Side-chain changes in a nanobody against a Bacillaceae cupin protein

The target is a cupin type-2 domain-containing protein from Bacillaceae: MDVKKASIKKGVGGKFEEVIKELLPAYTGYVEVQHDIAFQTHPSHTHPTDEILHILEGSIYFTVERDTVLCQAGDRIHLPKQTVHSSKAGPDGCTYVISILK

The starting binder is a nanobody (VHH): QWQLVESGGGLVQAGGSLRLSCTASGFTSPISLMGWYRQTAGNEREWVAAITSDGSPDYADSVKGRFTISRDNAKNTVYLQMNSLKPEDTAVYYCAALAQLRYNPNIYKIYWGQGTPVTVSS

Modelled complex:
């Protein structure tokens, strides 16, 4: 079984509609927009699907296994299925797109 | 309930032109993006073109310069002008619309039309 690793790309950029267009998976056909308030946490968990997260506004401390990276507007996270992760929004909250891949 | 109705498909000789249209109705949320995908038997749907609500178009490399997408917001209709058609453009063309779910505004979903067949003969 191939194990893919999470990756974070800084400064990808893009406006909401352009990002949505790029990230919308042709097969599954949906995208979620998440709005975390300041310091909101999402405790450690996994998902059964690959996901891409793209930060539109604010910031989020994103933790994969034990490594935490501050992600800001324009940053993009590729998160393989079954990857343990958690997050904490920054002081101005965080708005981000979640594209659920197959 | 919502509908996406495609028209304009058919049989055309290579080098010819077709104009597809797709009209959206019954959506309770604004449509953020409309576009076209195409599919041949045994393959995944392939993105062809999309246009945002403010009229910004984008195209797959295989159709740039030959296809033009446009939108009439008053009619909730998108058009795909297909020029210089090649046999490789033969496919079922599907209209797609990206809109929020009615009961969960955080989720955007692609809604699909039934498809309109296009055959380009050599």
């Amino acid at each position: 079984m191939d194990v893919k690793k999470a990756s974070i790309k800084k400064g990808v950029g893009g406006k909401f509609e352009e990002v949505i267009k790029e990230l919308l998976p042709a097969y599954t056909g949906y995208v979620e927009v998440q709005h975390d308030i300041a310091f909101q946490t999402h405790p450690s968990h996994t998902h059964p699907t690959d996901e891409i997260l793209h930060i539109l506004e604010g910031s989020i401390y994103f933790t994969v296994e034990r490594d935490t990276v501050l992600c800001q507007a324009g940053d993009r996270i590729h998160l393989p299925k079954q990857t343990v992760h958690s997050s904490k929004a920054g002081p101005d909250g965080c708005t981000y797109v979640i594209s659920i891949l197959k | 309930q919502w509908q996406l109705v495609e028209s304009g498909g058919g049989l055309v000789q290579a080098g010819g032109s077709l104009r597809l249209s797709c009209t959206a109705s019954g959506f309770t949320s604004p449509i953020s993006l409309m576009g076209w995908y195409r599919q041949t038997a045994g393959n995944e749907r392939e993105w062809v073109a999309a246009i945002t609500s403010d009229g910004s178009p984008d195209y797959a490399d295989s159709v740039k310069g030959r296809f033009t997408i446009s939108r009439d917001n008053a009619k909730n209709t998108v058009y795909l002008q297909m020029n210089s058609l090649k046999p490789e453009d033969t496919a079922v063309y599907y209209c797609a619309a990206l809109a929020q779910l009615r009961y969960n505004p955080n989720i955007y979903k692609i809604y699909w039309g039934q498809g309109t067949p296009v055959t380009v003969s050599s």

The site on the target includes the helical residues F16, E17, E18, I20 and K21, the loop residues K15, L24 and G29, and the strand residues Y30, V31, E32, V33 and H35. The nanobody's CDR1 and CDR2 loops face the helix, while CDR3 runs along the strand and pairs with its backbone. Numbering is sequential along each chain and follows no antibody scheme.

Every structure here, and every gain, loss or lack of effect, is a computational estimate rather than a measurement. Each variant changes the binder and is compared with the template, the best design up to that point.

Is the T52S/S56G variant expected to bind the target worse?

Prediction: Yes, worse. In the template, binder T52 rests against target E17, and binder S56 grazes target K21. The changes remove a methyl group and make CDR2 more flexible, and either could loosen the fit. The variant cannot be placed reliably on the target, so its contacts are unknown. The starting design remains the template.

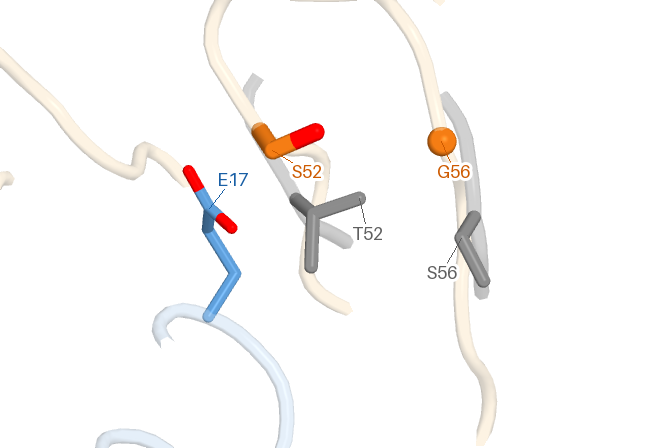
T52S/S56G beside target E17, with old side chains in gray, new ones in orange and target residues in blue. Each close-up shows one of several predicted models, with close polar atoms joined by dashes; the text follows the consensus of the predictions, so the two can differ.

Would you expect D58S/L98V/R102P to hurt or help binding?

Prediction: It helps. Binder D58 only leans on target K21, whereas S58 forms a hydrogen bond with it. The smaller V98 keeps contact with target L24 but gives up target I20, and position 102 has no lasting contact before or after. Elsewhere, binder L33 reaches target E17, and binder D54 no longer sits near that like charge. Better polar pairing and less repulsion may explain the gain, though no single change can be credited. All three enter the template.

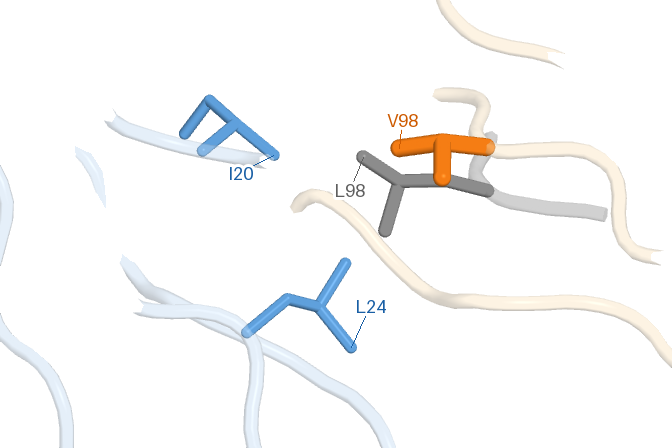
L98V beside target I20 and L24.

Does I110V hurt the binder's modelled binding?

Prediction: Yes, severely. Binder I110 lies against target L24 and G29 and shares a backbone hydrogen bond with G29. Valine is just one carbon smaller, yet no dependable complex emerges. The longer side chain may help seat this end of CDR3. The template keeps I110.

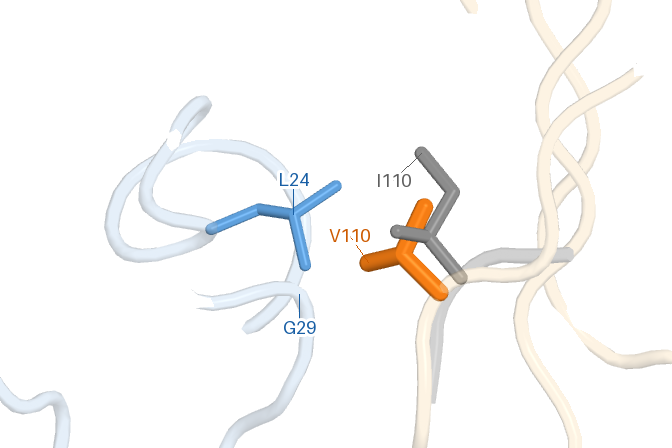
I110V beside target L24 and G29.

What's the likely effect of Y103E?

Prediction: Likely no real change. Neither tyrosine nor glutamate at this CDR3 position stays in contact with the target, which probably explains why a ring can be traded for a charge. The change is not carried forward.

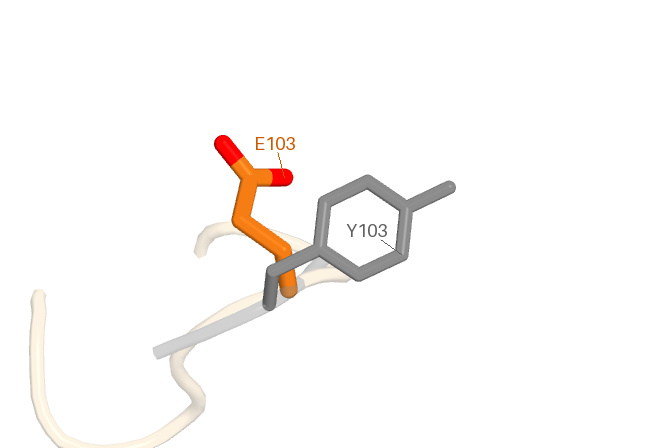
Y103E, with no target residue near enough to draw.

Is the N106I/I110T variant predicted to bind worse?

Prediction: Yes, far worse. In the template, the backbones of binder N106 and I110 form hydrogen bonds with target V33 and G29, respectively. The variant has no trustworthy placement. Threonine shortens position 110 as valine does and adds polarity, a plausible cause, but N106I may also contribute. Both are dropped.

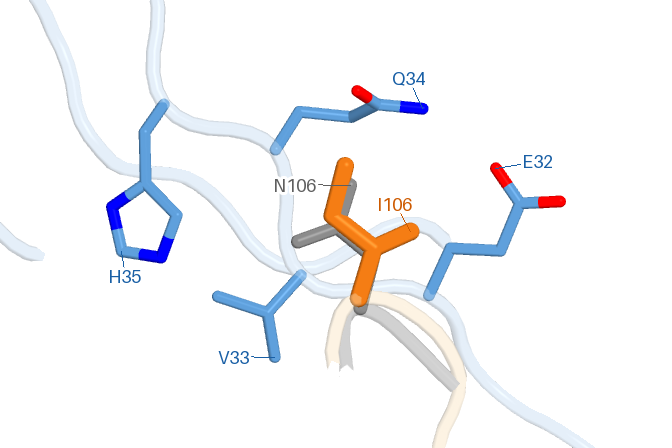
N106I beside target E32, V33, Q34 and H35.

Can you say whether P57D hurts or helps predicted binding?

Prediction: It hurts, by a wide margin. Binder P57, in CDR2, has no persistent contact with the target, and the variant's position is uncertain, so contacts do not explain the loss. Proline restricts the backbone and may hold the loop in shape. P57 stays.

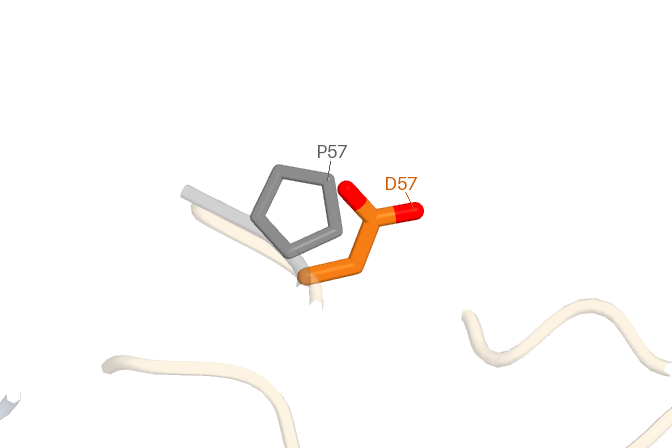
P57D, with no target residue within drawing range.

Does S32F/Y108I/I110L hurt computed binding?

Prediction: Yes, it hurts. In CDR1, F32 keeps the serine's contact with target E17 and adds target F16. In CDR3, I108 retains the tyrosine's contacts with target F16 and V33 and its backbone bond to target V31, which it now also packs against. L110 has the same partners as I110, and binder N106 gains packing against target V33. The contacts offer no clear reason for the loss: touching more of the target need not mean fitting it better. The template stands.

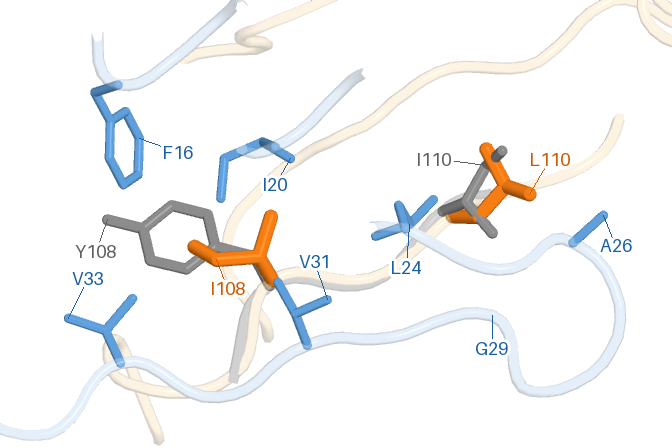
Y108I/I110L among target F16, I20, L24, A26, G29, V31 and V33.

What is N106H likely to do?

Prediction: Likely a loss in binding. Binder H106 preserves the backbone pairing with target V33 and adds a hydrogen bond from its side chain to that residue's backbone. The loss is therefore not evident from the contacts, although the ring may be harder to accommodate than an amide. N106 is retained.

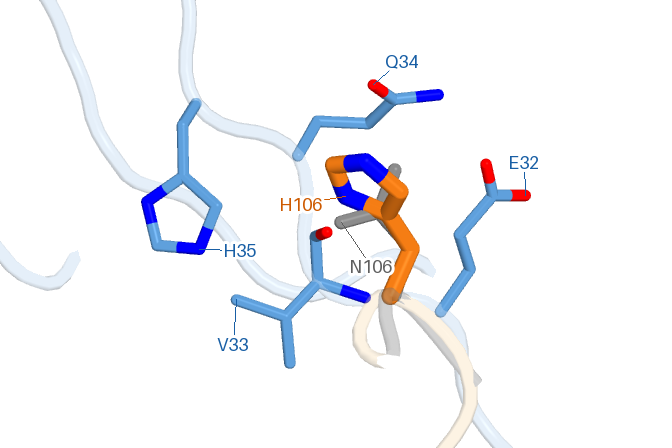
N106H beside target E32, V33, Q34 and H35.

Is S32R/S58Y/I107L going to make modelled binding worse?

Prediction: Yes, much worse. In the template, binder S32 touches target E17, S58 bonds to target K21, and I107 lies across target Y30 and E32. Arginine might seem a natural partner for E17, but the variant settles into no convincing arrangement. Added bulk near the helix or altered shape along the strand could be responsible. None of the changes is kept.

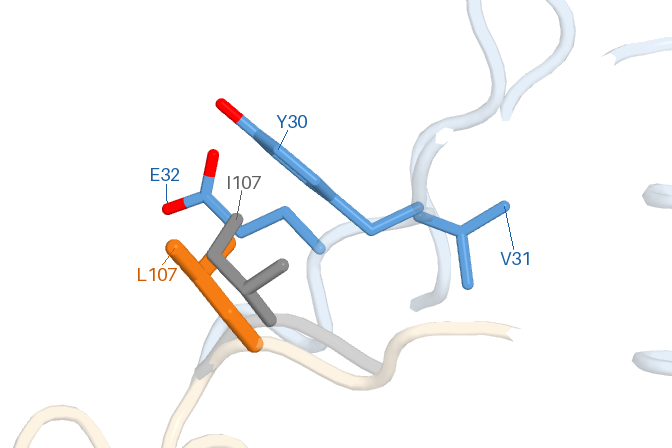
I107L beside target Y30, V31 and E32.

Should S58T/N106S be expected to hurt or help binding?

Prediction: It hurts greatly. Binder T58 loses the serine's hydrogen bond and only brushes target K21, while S106 keeps the backbone bond to target V33. Binder S32 also parts from target E17, and binder L33 from target I20. This suggests a loosened hold on the helix, though the two changes cannot be separated. The template is unchanged.

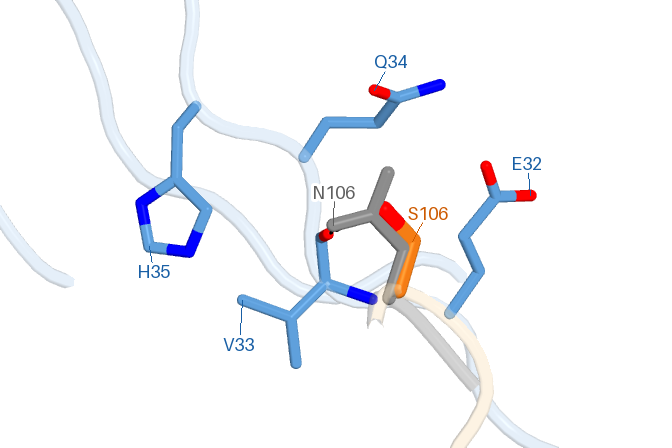
N106S beside target E32, V33, Q34 and H35.

Does S32R/T52H hurt predicted binding?

Prediction: Yes, badly. Binder S32 and T52 are small residues that both lie against target E17. With arginine and histidine in their places, the binder cannot be positioned with any certainty, perhaps because the space around E17 becomes crowded. Neither change is adopted.

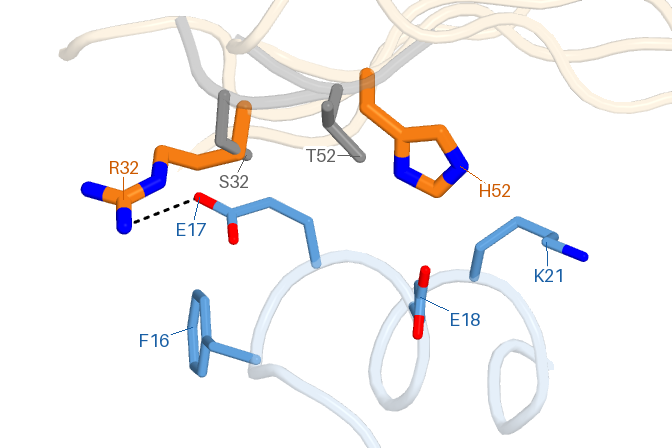
S32R/T52H beside target F16, E17, E18 and K21.

What's the likely effect of K109T/I110L?

Prediction: Likely a loss in binding. Binder position 109 only skims the target as either lysine or threonine. L110 lacks the isoleucine's backbone bond to target G29 and makes only glancing contact with target L24, P25 and A26. This end of CDR3 appears to slip. Leucine keeps that bond in S32F/Y108I/I110L, so the slip may depend on the accompanying change. The template stands.

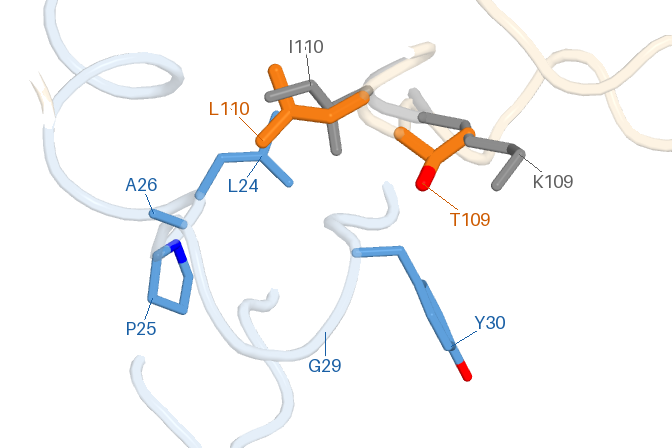
K109T/I110L beside target L24, P25, A26, G29 and Y30.

Is the S32N/L33I variant expected to bind the target worse?

Prediction: No, better. Binder N32 adds a hydrogen bond to target E17 while still lying against it, and I33 keeps the leucine's contacts with target E17, I20 and K21. Binder T52 now touches target K21 and binder S56 bonds to target E18, although binder D54 is again near the negative charge of E17. An amide reaches farther than a serine hydroxyl and can donate to a carboxylate, which may contribute, but the gain belongs to the pair. Both join the template.

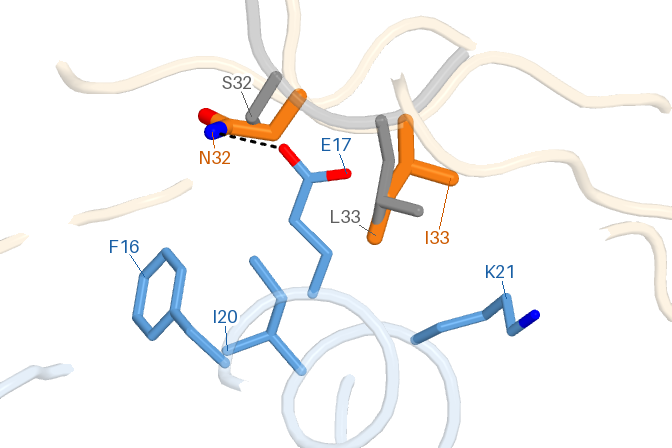
S32N/L33I beside target F16, E17, I20 and K21.

Can you say whether A50L/T52M hurts or helps computed binding?

Prediction: It hurts. Binder L50 touches target K21, as alanine does, without offering its charge a partner. M52 stays against target E17 but trades target K21 for E18. Binder S56 loses its hydrogen bonds to both E18 and K21, which may outweigh the relief of binder D54 leaving E17. Both changes are set aside.

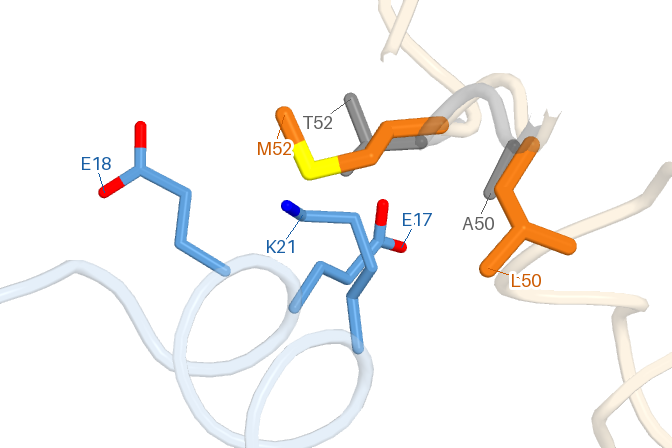
A50L/T52M beside target E17, E18 and K21.

Does S53R/S58F hurt modelled binding?

Prediction: Yes, severely. Binder S53 holds target E17 through both backbone and side-chain hydrogen bonds, and binder S58 bonds to target K21. The variant yields no credible complex. Replacing both small hydroxyl side chains with bulky ones probably costs hydrogen bonds and crowds the helix. The serines stay.

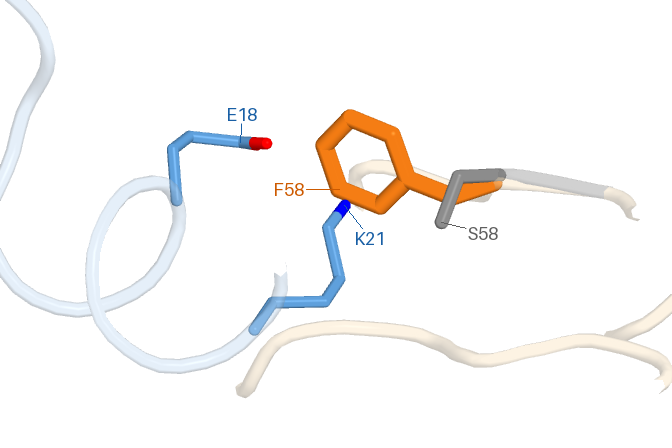
S58F beside target E18 and K21, with the variant laid onto the template's pose.

What is A50D likely to do?

Prediction: Likely a gain in binding. Binder A50 simply touches target K21, whereas D50 also forms a salt bridge with it. Binder Y37 loses contact with target A26 and binder T52 with target K21, while binder D54 no longer lies close to target E17. As the only change, A50D earns the credit, most plausibly by pairing with the lysine's charge. It joins the template.

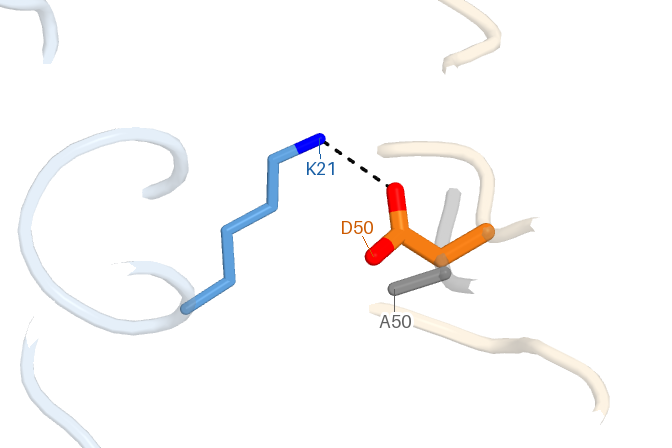
A50D beside target K21.

Is the D50W/V98M/N106S variant predicted to bind worse?

Prediction: Yes, far worse. Binder W50 lies against target K21 and L24 but cannot form the salt bridge. M98 adds contact with target I20, while S106 keeps the backbone bond to target V33 and loses the asparagine's hydrogen bond to target H35. Binder N32 lets go of target E17, and binder I33 of target K21. The new packing, including binder W47 on target K21 and binder I110 on target L24, apparently cannot replace the lost polar pairs. The template is unchanged.

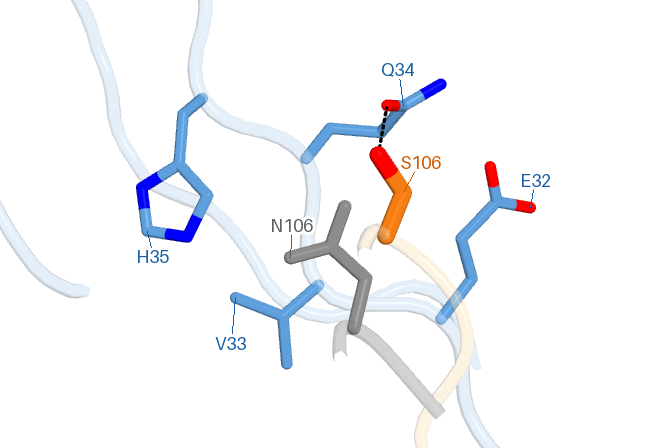
N106S beside target E32, V33, Q34 and H35.

Would you expect T52S alone to hurt or help binding?

Prediction: It hurts. Binder T52 rests against target E17, which S52 scarcely reaches. Both have a hydroxyl, so threonine's methyl group probably supplies the fit, in keeping with the result for T52S/S56G. T52 stays.

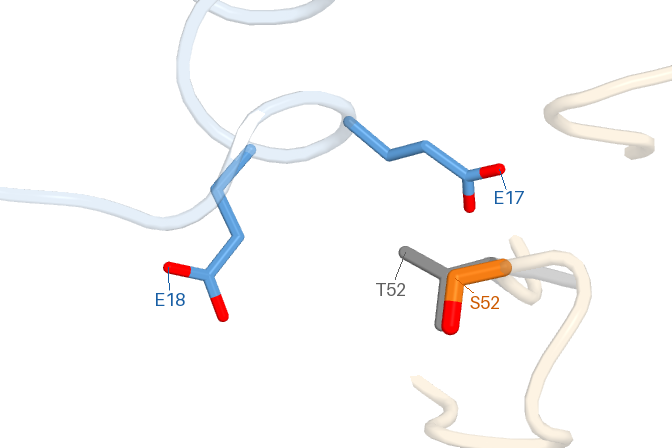
T52S beside target E17 and E18.

The best design overall carries S32N/L33I/A50D/D58S/L98V/R102P. Its interface is modelled with confidence, and it is predicted to bind far better than the starting nanobody.

Its sequence is: QWQLVESGGGLVQAGGSLRLSCTASGFTSPINIMGWYRQTAGNEREWVADITSDGSPSYADSVKGRFTISRDNAKNTVYLQMNSLKPEDTAVYYCAAVAQLPYNPNIYKIYWGQGTPVTVSS

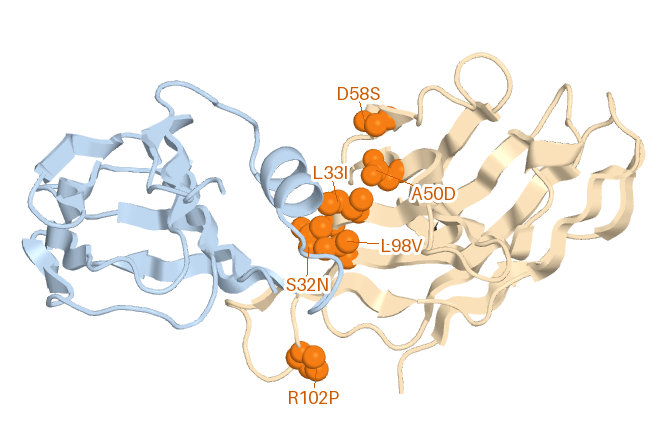
The whole final complex, with the target in pale blue, the binder in pale orange and side chains that differ from the start as orange spheres.

At the target's helix, the predictions favor compact polar partners for E17 and K21. Target K21 pairs with an aspartate at binder position 50 and a serine at 58. Target E17 takes hydrogen bonds from binder N32 and S53, with T52 and I33 packed alongside. Of the retained changes, only A50D is tested alone. Threonine at 52 outperforms serine, and every variant with an aromatic residue or arginine at 32, 50, 52, 53 or 58 fares worse, though each includes other changes.

Along the target's strand and loop, the predictions favor keeping binder N106, Y108 and I110, whose backbones pair with target V33, V31 and G29. Asparagine at 106 also reaches target H35, the tyrosine covers target F16, I20 and V33, and binder I107 and V98 provide nonpolar contact with target Y30 and L24, respectively. They argue against shortening I110, putting aspartate in place of P57 even though it has no lasting contact, and trading well-matched polar pairs for extra bulk.